# Reading an antibody interface on emfourin

The surface this antibody covers is mostly a face of β-strands, where small hydrophobic side chains lie among acidic and basic ones, with loops at its edges. It belongs to emfourin, a protealysin inhibitor from Nocardioides.

Here is the target, possibly one domain of the protein: MSTDEGRVVAVRRSGGFAGLVHSGKVDLGSADPRAGELTDLVAHVDPAAVDEGEPRADGFVYDFDLCGSTCRVQEQGLTDELRRIAELVLS

And here is the starting Fv: VH: EVQLQQSGTVLARPGASVKMSCEASGYNFKKFDMHWLKKRPGQGLEWIGTIYPGSGGTSYNQRFKGKAKLTAVTSTSTAYMELSSLTNEDSAVYYCTRDRLASLGLGGNQYWGQGTTLTVSS VL: DIQMTQTTSSLSASLGDRVTISCRASQDINDFLTWYQQKPDGTVKLLIYYADRLESGVPSRFSGSGSGTDYSLTISNLEQEDVANYFCQQNKSYPFTFGGGTKLEIK

Predicted starting complex, target first:
Amino acid sequence: MSTDEGRVVAVRRSGGFAGLVHSGKVDLGSADPRAGELTDLVAHVDPAAVDEGEPRADGFVYDFDLCGSTCRVQEQGLTDELRRIAELVLS
Amino acid sequence: EVQLQQSGTVLARPGASVKMSCEASGYNFKKFDMHWLKKRPGQGLEWIGTIYPGSGGTSYNQRFKGKAKLTAVTSTSTAYMELSSLTNEDSAVYYCTRDRLASLGLGGNQYWGQGTTLTVSS
Amino acid sequence: DIQMTQTTSSLSASLGDRVTISCRASQDINDFLTWYQQKPDGTVKLLIYYADRLESGVPSRFSGSGSGTDYSLTISNLEQEDVANYFCQQNKSYPFTFGGGTKLEIK
Repeated sequence: MSTDEGRVVAVRRSGGFAGLVHSGKVDLGSADPRAGELTDLVAHVDPAAVDEGEPRADGFVYDFDLCGSTCRVQEQGLTDELRRIAELVLS
Repeated sequence: EVQLQQSGTVLARPGASVKMSCEASGYNFKKFDMHWLKKRPGQGLEWIGTIYPGSGGTSYNQRFKGKAKLTAVTSTSTAYMELSSLTNEDSAVYYCTRDRLASLGLGGNQYWGQGTTLTVSS
Repeated sequence: DIQMTQTTSSLSASLGDRVTISCRASQDINDFLTWYQQKPDGTVKLLIYYADRLESGVPSRFSGSGSGTDYSLTISNLEQEDVANYFCQQNKSYPFTFGGGTKLEIK
């Protein structure tokens, strides 16, 4: 039974034209085939340094929980790493 | 210490409006979603909506669109909910809560205000 | 809307017992399930998030399990302080919705 919050990557994408919400979660300690790539990606992200960006009408907002460190990013502010993390977790 | 202090009990007449407050302390008010919840006796909790004080962005349960309006004033770290066109169905205890995670509605309601009781009667 | 159901509205158990409280979602919520404890004085604590992750400061005798649509909160070695209302919430999608609660009493 895992209680280690430092092993989870979670993403929520909200907004867009229809006001949709899509959420995903990957346990990095599991047998999930995405866990290896996610572990590497998360190691290269500093959530505290991420620029949230300016809100945009009909744009998506991304919320990241990267093993306990969190950030919120407007779609146009996604870095390559954050975009890939979202693609993997929301797939 | 994170604290959410809600405004006092309200007695109102049908058709009126009420604005209640939730004063936050002990954390960076702008960086956490704040949720508003409704609790009626004998019923489960209902999510009314969420505000992100950093941007003022809101999301509402469709059942409460037009009924509830969420705002926040960052200079005083205070969130507000206005309920309009009150009916007996609006009699309830209303909670403000802070999300568990910074900038995430994924975390759940970690800190709770003490509740504001609204009674609507003729 | 995703309906959250806790079919047991009240439960009596003895000190030291192990109890399990169930919560069912009307559709897959992908472990976006949170458990709360509301004490008789009205205070609420978040116990479990992401279905099985223990919130900091919560005793380890609390645990969460389940997936998909079926989730459980387990309390081992019941103590008097565990007298409370326990309810679940899905936070997968809007509107966020709550179970009706299960009141736990010590007999």

Numbering runs sequentially along each chain. Antibody residues carry VH or VL, and all others are the target's. The structures and outcomes are computational: a prediction, not an assay, decides each verdict. Each step mutates the incumbent, our best design so far.

## 1. VH D33I and VL L54S

Against the starting design, this pair computes as strongly negative for binding. VH D33 forms a salt bridge with R72, which isoleucine cannot do, while VL L54 has no steady contact. The variant cannot be placed reliably, so the lost charge is only a suspect.

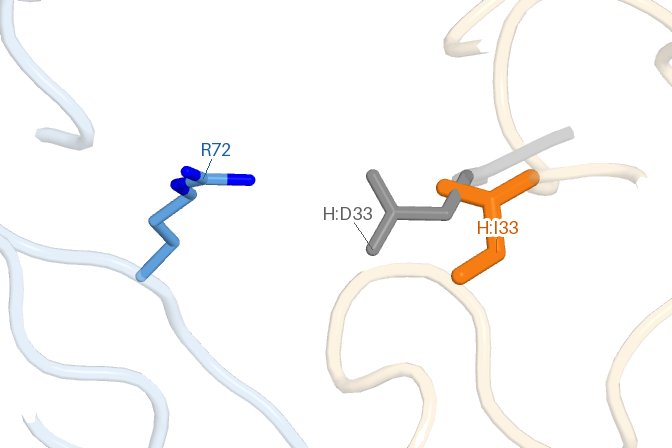
VH D33I beside R72, with the old side chain gray, the new one orange and target residues blue. Here and below, any dashes link polar atoms that lie close in one sampled model; a bond that most other predictions lack is treated as absent in the text.

## 2. VH L101T and VL S93H

Following these mutations, predicted binding is weaker. VH T101 still lies against D65 and T70, but VL H93 gives up serine's faint contact with V21. Nearby, VH L104 trades D63 and F64 for R72, so a rearranged CDR-H3 may be the cost.

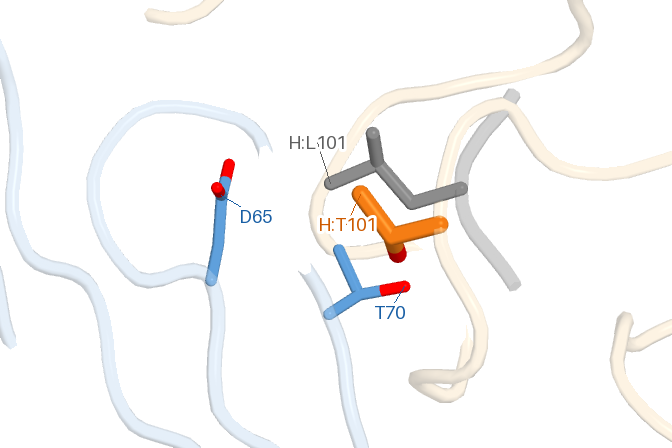
VH L101T with D65 and T70.

## 3. VL F32T and VL R53N

With these in place, modelled engagement is far worse. VL F32 covers S23, G24 and K25, while VL R53 rests on V8 and pairs with D27. We shrink one and neutralize the other, and get no trustworthy pose to tell us which matters.

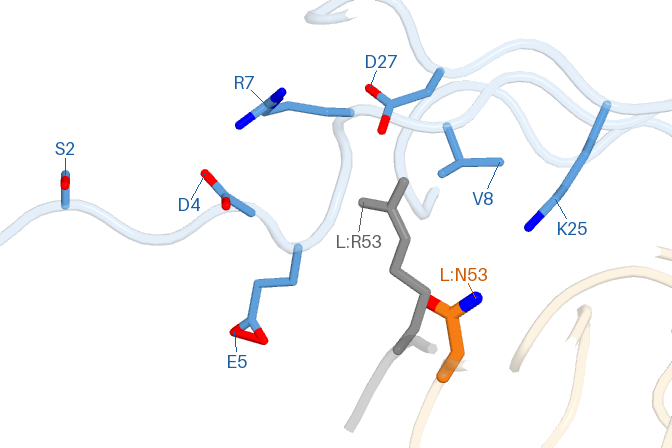
VL R53N with target residues including V8, K25 and D27.

## 4. VH G54R and VL F32L

This variant outperforms the incumbent in prediction and replaces it. Where glycine made no steady contact, VH R54 lies against E52 and P55, forms a salt bridge with E52 and hydrogen-bonds to the G53 backbone. A positive charge plausibly suits that acidic loop. But VL L32 still covers S23 through K25 and the pose shifts, so we cannot divide the credit.

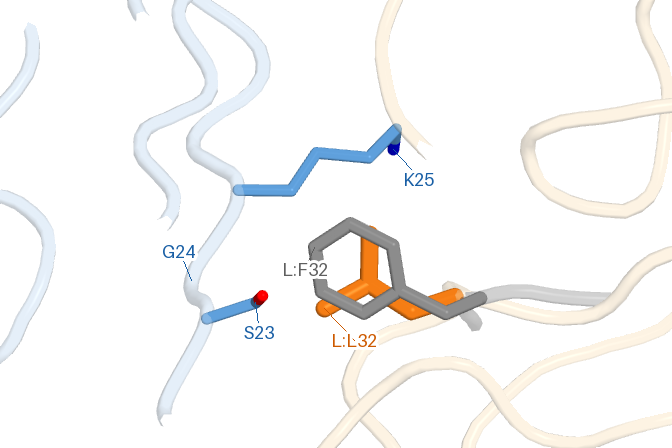
VL F32L with S23, G24 and K25.

## 5. VH L106V and VL D31N

So, this variant versus the incumbent: it is predicted to bind far more weakly. VH L106 spans A10, V11, R12, D63 and D65, whereas the shorter valine only grazes A10 and D65. VL N31 stays against K25 but loses aspartate's salt bridge. Either loss could hurt.

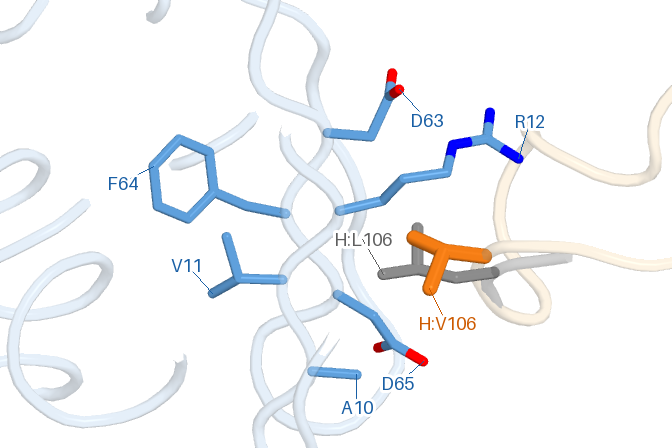
VH L106V with A10, V11, R12 and D63 through D65.

## 6. VH L101E and VH A102K

With this pair, the binder is expected to bind more tightly, and we carry both forward. Yet VH E101 exchanges leucine's contact with D63 for a brush with T70. VH K102 loses alanine's backbone hydrogen bond to T70 and only skims G68 and T70. The benefit may be indirect, as VH G105 and VL N91 regain backbone hydrogen bonds to R12.

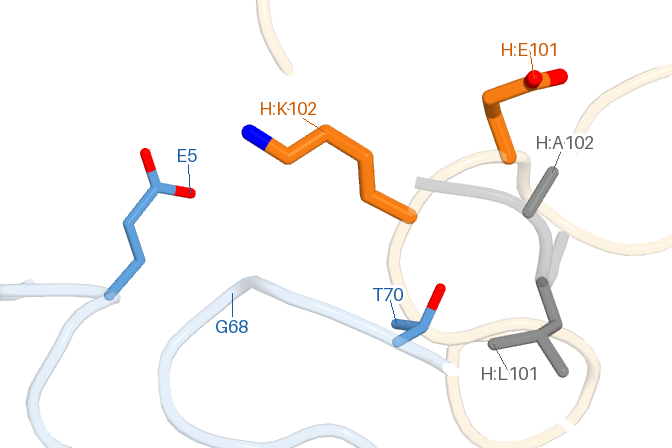
VH L101E and VH A102K with E5, G68 and T70, the old binder laid onto the new pose.

## 7. VH S55A and VL L32M

The computed effect here is negative for binding. VH A55 keeps serine's contact with P55. VL M32, however, only brushes S23 and K25, where leucine covers those and G24. Flexible methionine may settle less well on this strand.

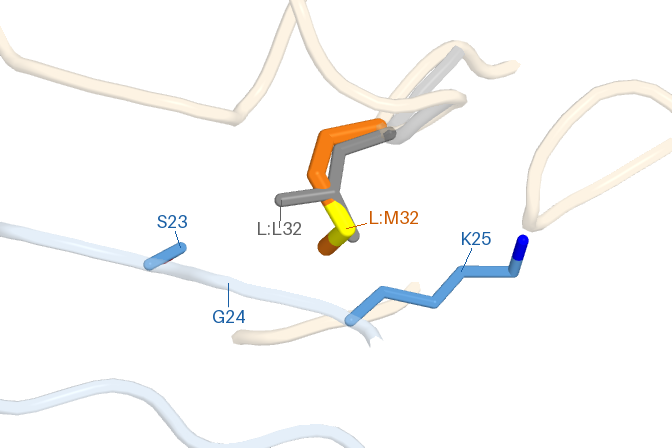
VL L32M with S23, G24 and K25.

## 8. VH Y52D and VL Y50R

After these mutations, predicted binding is much weaker. VH Y52 lies against E52 and R72 and hydrogen-bonds to E52. VL Y50 meets V8, K25 and D65, hydrogen-bonding to D65. Each replacement could meet a like charge, though no dependable pose emerges to check this.

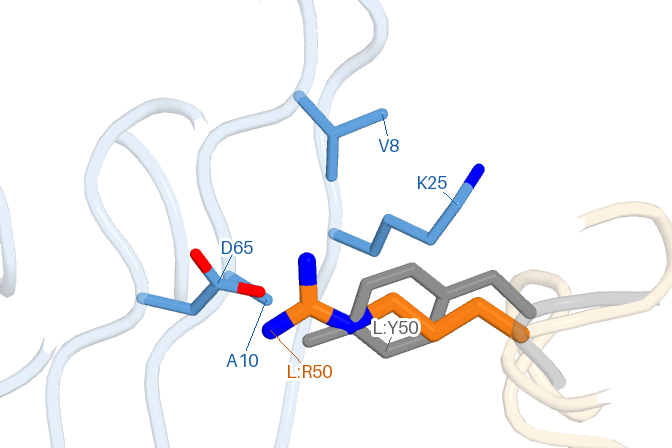
VL Y50R with V8, A10, K25 and D65, the variant laid onto the earlier design's pose.

## 9. VL Y50L and VL F96W

With these installed, the target is predicted to be engaged far less well. VL L50 hardly reaches V8 and loses K25 and the hydrogen bond to D65. VL W96, though larger than phenylalanine, makes less contact with R12.

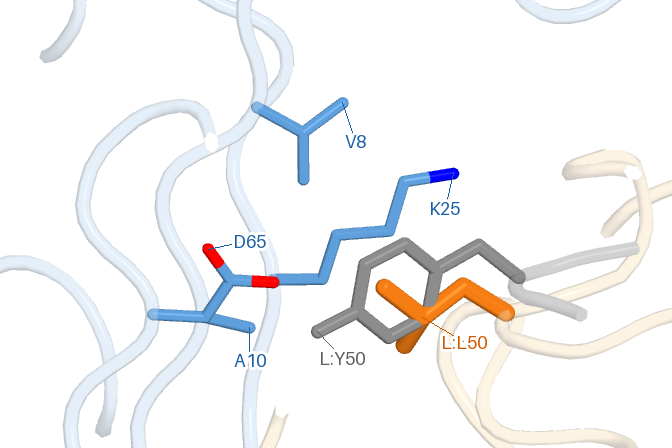
VL Y50L with V8, A10, K25 and D65.

## 10. VL Y50N and VL L54I

This variant underperforms the incumbent by a wide computed margin. VL position 54 has no steady contact before or after, which points toward VL N50, left just grazing K25. Tyrosine probably fits because its ring provides reach and packing while its hydroxyl serves D65.

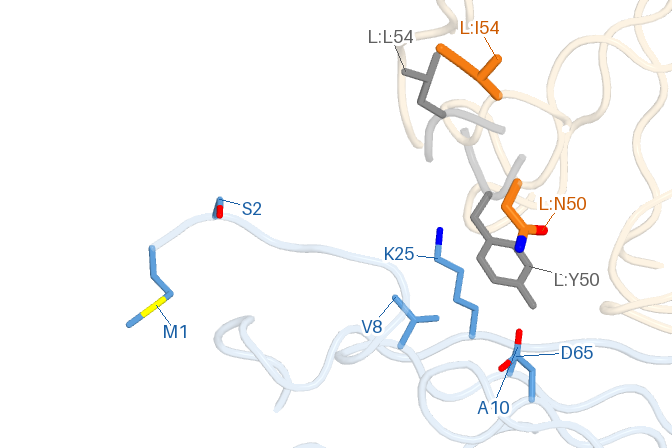
VL Y50N and VL L54I with target residues including V8, A10, K25 and D65.

## 11. VH Y52L and VL S93G

Set beside the incumbent, this one is modelled as the weaker binder. VH L52 loses the packing and hydrogen bond at E52 and scarcely meets R72. VL G93 skims V21 just as serine does, so the missing tyrosine is the likelier cause.

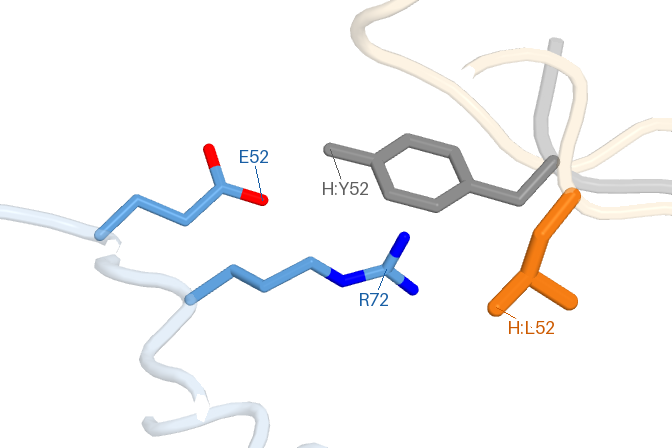
VH Y52L with E52 and R72.

## 12. VH L104Y and VL N30Y

With these tyrosines, we expect far looser binding. VH Y104 keeps D63 but swaps T70 for C71 and R72, and neighboring VH G105 loses its bond to R12. VL Y30 gives up asparagine's packing and hydrogen bond to the K25 backbone. Both rings may be too bulky.

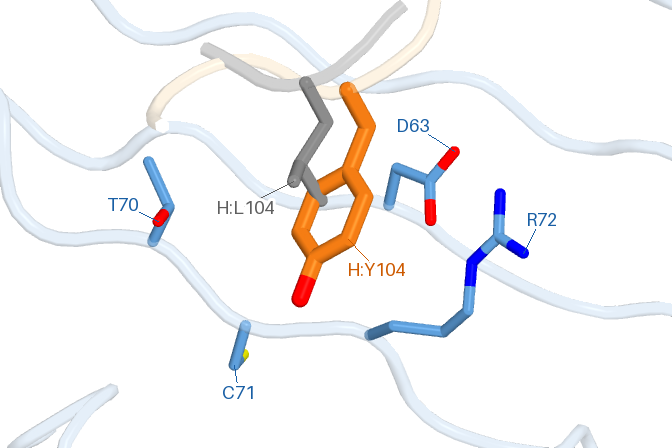
VH L104Y with D63, T70, C71 and R72.

## 13. VH R54Y and VL N30Y

This combination computes as negative for binding. VH Y54 keeps its contacts with E52, P55 and the G53 backbone, but loses arginine's salt bridges to E52 and E54. VL Y30 again lets go of the K25 backbone, so we cannot blame the charge alone.

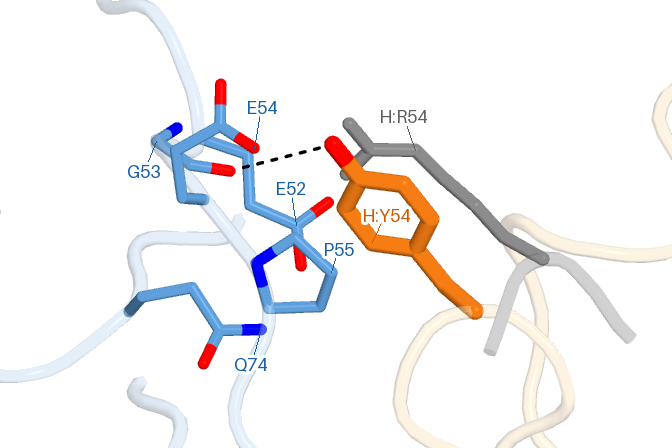
VH R54Y with E52 through P55 and Q74.

## 14. VH G57S and VL S93D

Following this pair, predicted binding is stronger, and we have a new incumbent. VH position 57 makes no steady contact either way, and VL D93 adds only a light touch on H22 to that on V21. VL Y50 gains A10, but some hydrogen bonds disappear elsewhere. The contacts do not explain this gain.

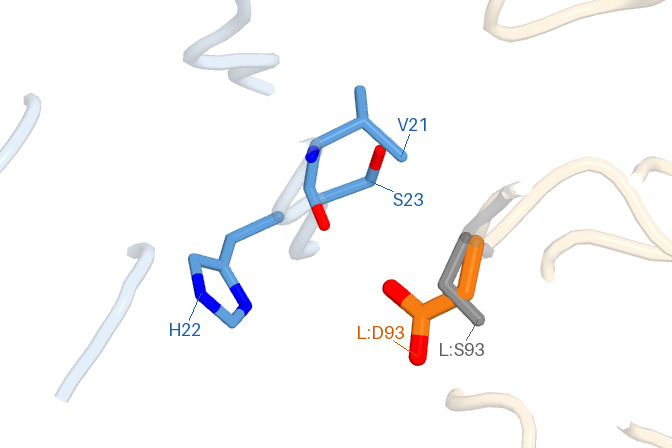
VL S93D with V21, H22 and S23.

## 15. VH L106Y and VL L32I

With these in place, modelled engagement is far worse. Notice that VH Y106 keeps A10, V11 and R12, adds D63 and D65, and hydrogen-bonds to the R12 and D63 backbones. VL I32 retains leucine's partners. Added contacts evidently guarantee nothing, and shape may matter more.

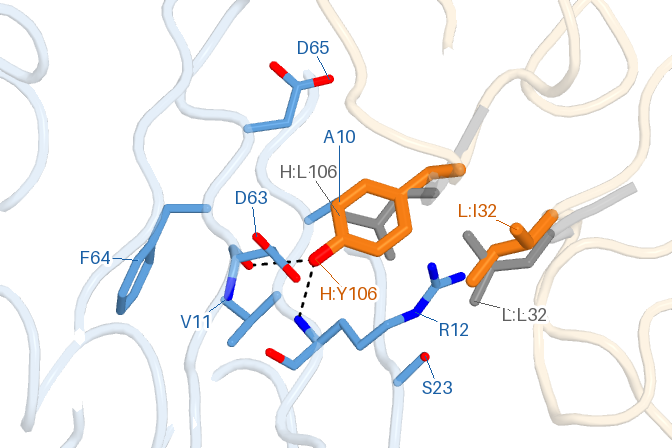
VH L106Y and VL L32I with target residues including A10, R12, S23, D63 and D65.

## 16. VH R54N and VH K102R

This variant is predicted to perform about like the incumbent, which stays. VH N54 loses the salt bridges and only brushes E52. VH R102 turns a glancing contact with G68 into packing and a hydrogen bond to its backbone, and VH K31 pairs with E52. These gains may compensate, or VH R54 may matter less than it appears to.

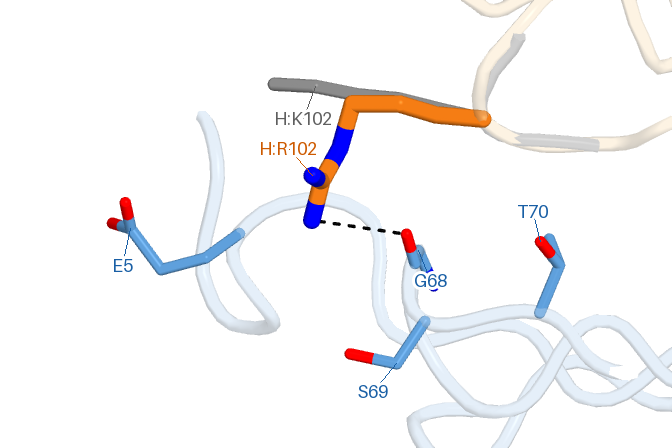
VH K102R with E5, G68, S69 and T70.

## 17. VH K102R and VL Y49D

Now the prediction has the variant binding more weakly. This time VH R102 only skims T70, so its bond to G68 is not dependable. In the framework, VL D49 loses tyrosine's faint contact with E5, and its charge may be unwelcome near that glutamate.

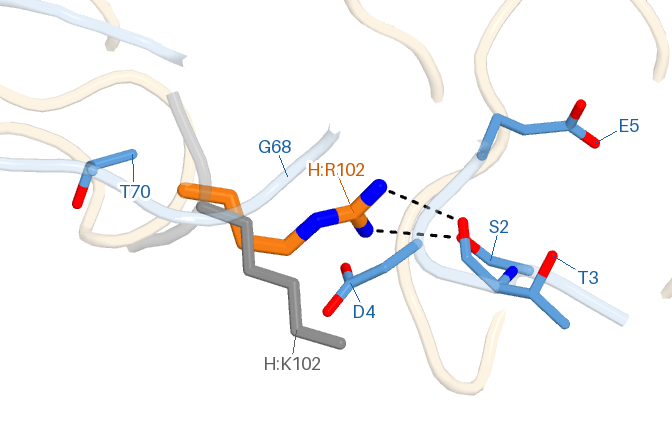
VH K102R with target residues including E5, G68 and T70.

## 18. VH G105Q and VH L106F

With these mutations, the binder is expected to bind less tightly. VH Q105 hydrogen-bonds to R12, which glycine only grazes, and VH F106 adds D63, F64 and D65 to leucine's contacts. But VH L104 loses D63 and VL L32 loses S23, suggesting that the extra bulk displaces useful neighbors.

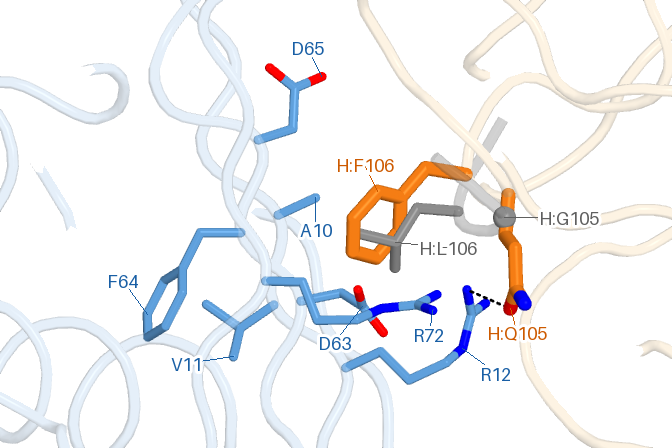
VH G105Q and VH L106F with target residues including A10, R12, D63 and D65.

## What this target wants

The best design comes from step 14 and is predicted to bind far better than the start, with a confidently modelled interface. It carries VH G54R, G57S, L101E and A102K, plus VL F32L and S93D.

Here is its sequence: VH: EVQLQQSGTVLARPGASVKMSCEASGYNFKKFDMHWLKKRPGQGLEWIGTIYPRSGSTSYNQRFKGKAKLTAVTSTSTAYMELSSLTNEDSAVYYCTRDREKSLGLGGNQYWGQGTTLTVSS VL: DIQMTQTTSSLSASLGDRVTISCRASQDINDLLTWYQQKPDGTVKLLIYYADRLESGVPSRFSGSGSGTDYSLTISNLEQEDVANYFCQQNKDYPFTFGGGTKLEIK

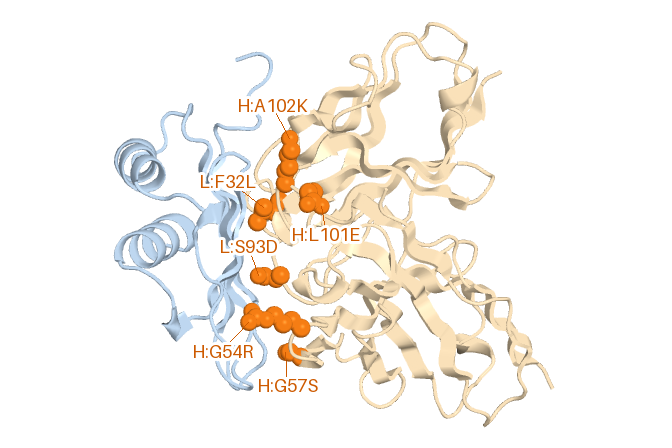
The final complex, with the target pale blue, the binder pale orange and side chains that differ from the start as orange spheres.

Because the mutations come in pairs, our lessons about single positions are inferences. On the strands, the predictions favor leucines: VH L106 over A10 through R12, VH L104 against D63 and T70, and VL L32 along S23 through K25. They favor tyrosines that both pack and hydrogen-bond, VL Y50 toward D65 and VH Y52 toward E52. They also favor keeping VL F96 against R12 and the small, polar VL N30 at the K25 backbone.

Around these, the favored design matches charges: VH D33 with R72, VL D31 with K25 and VL R53 with D27. VH R54 suits the acidic E52 and E54, though it appears replaceable.

The predictions argue against removing those tyrosines, neutralizing VH D33, VL D31 or VL R53, shortening VH L106, or putting rings at VH 104 or VH 106, even when a larger side chain touches more of the target.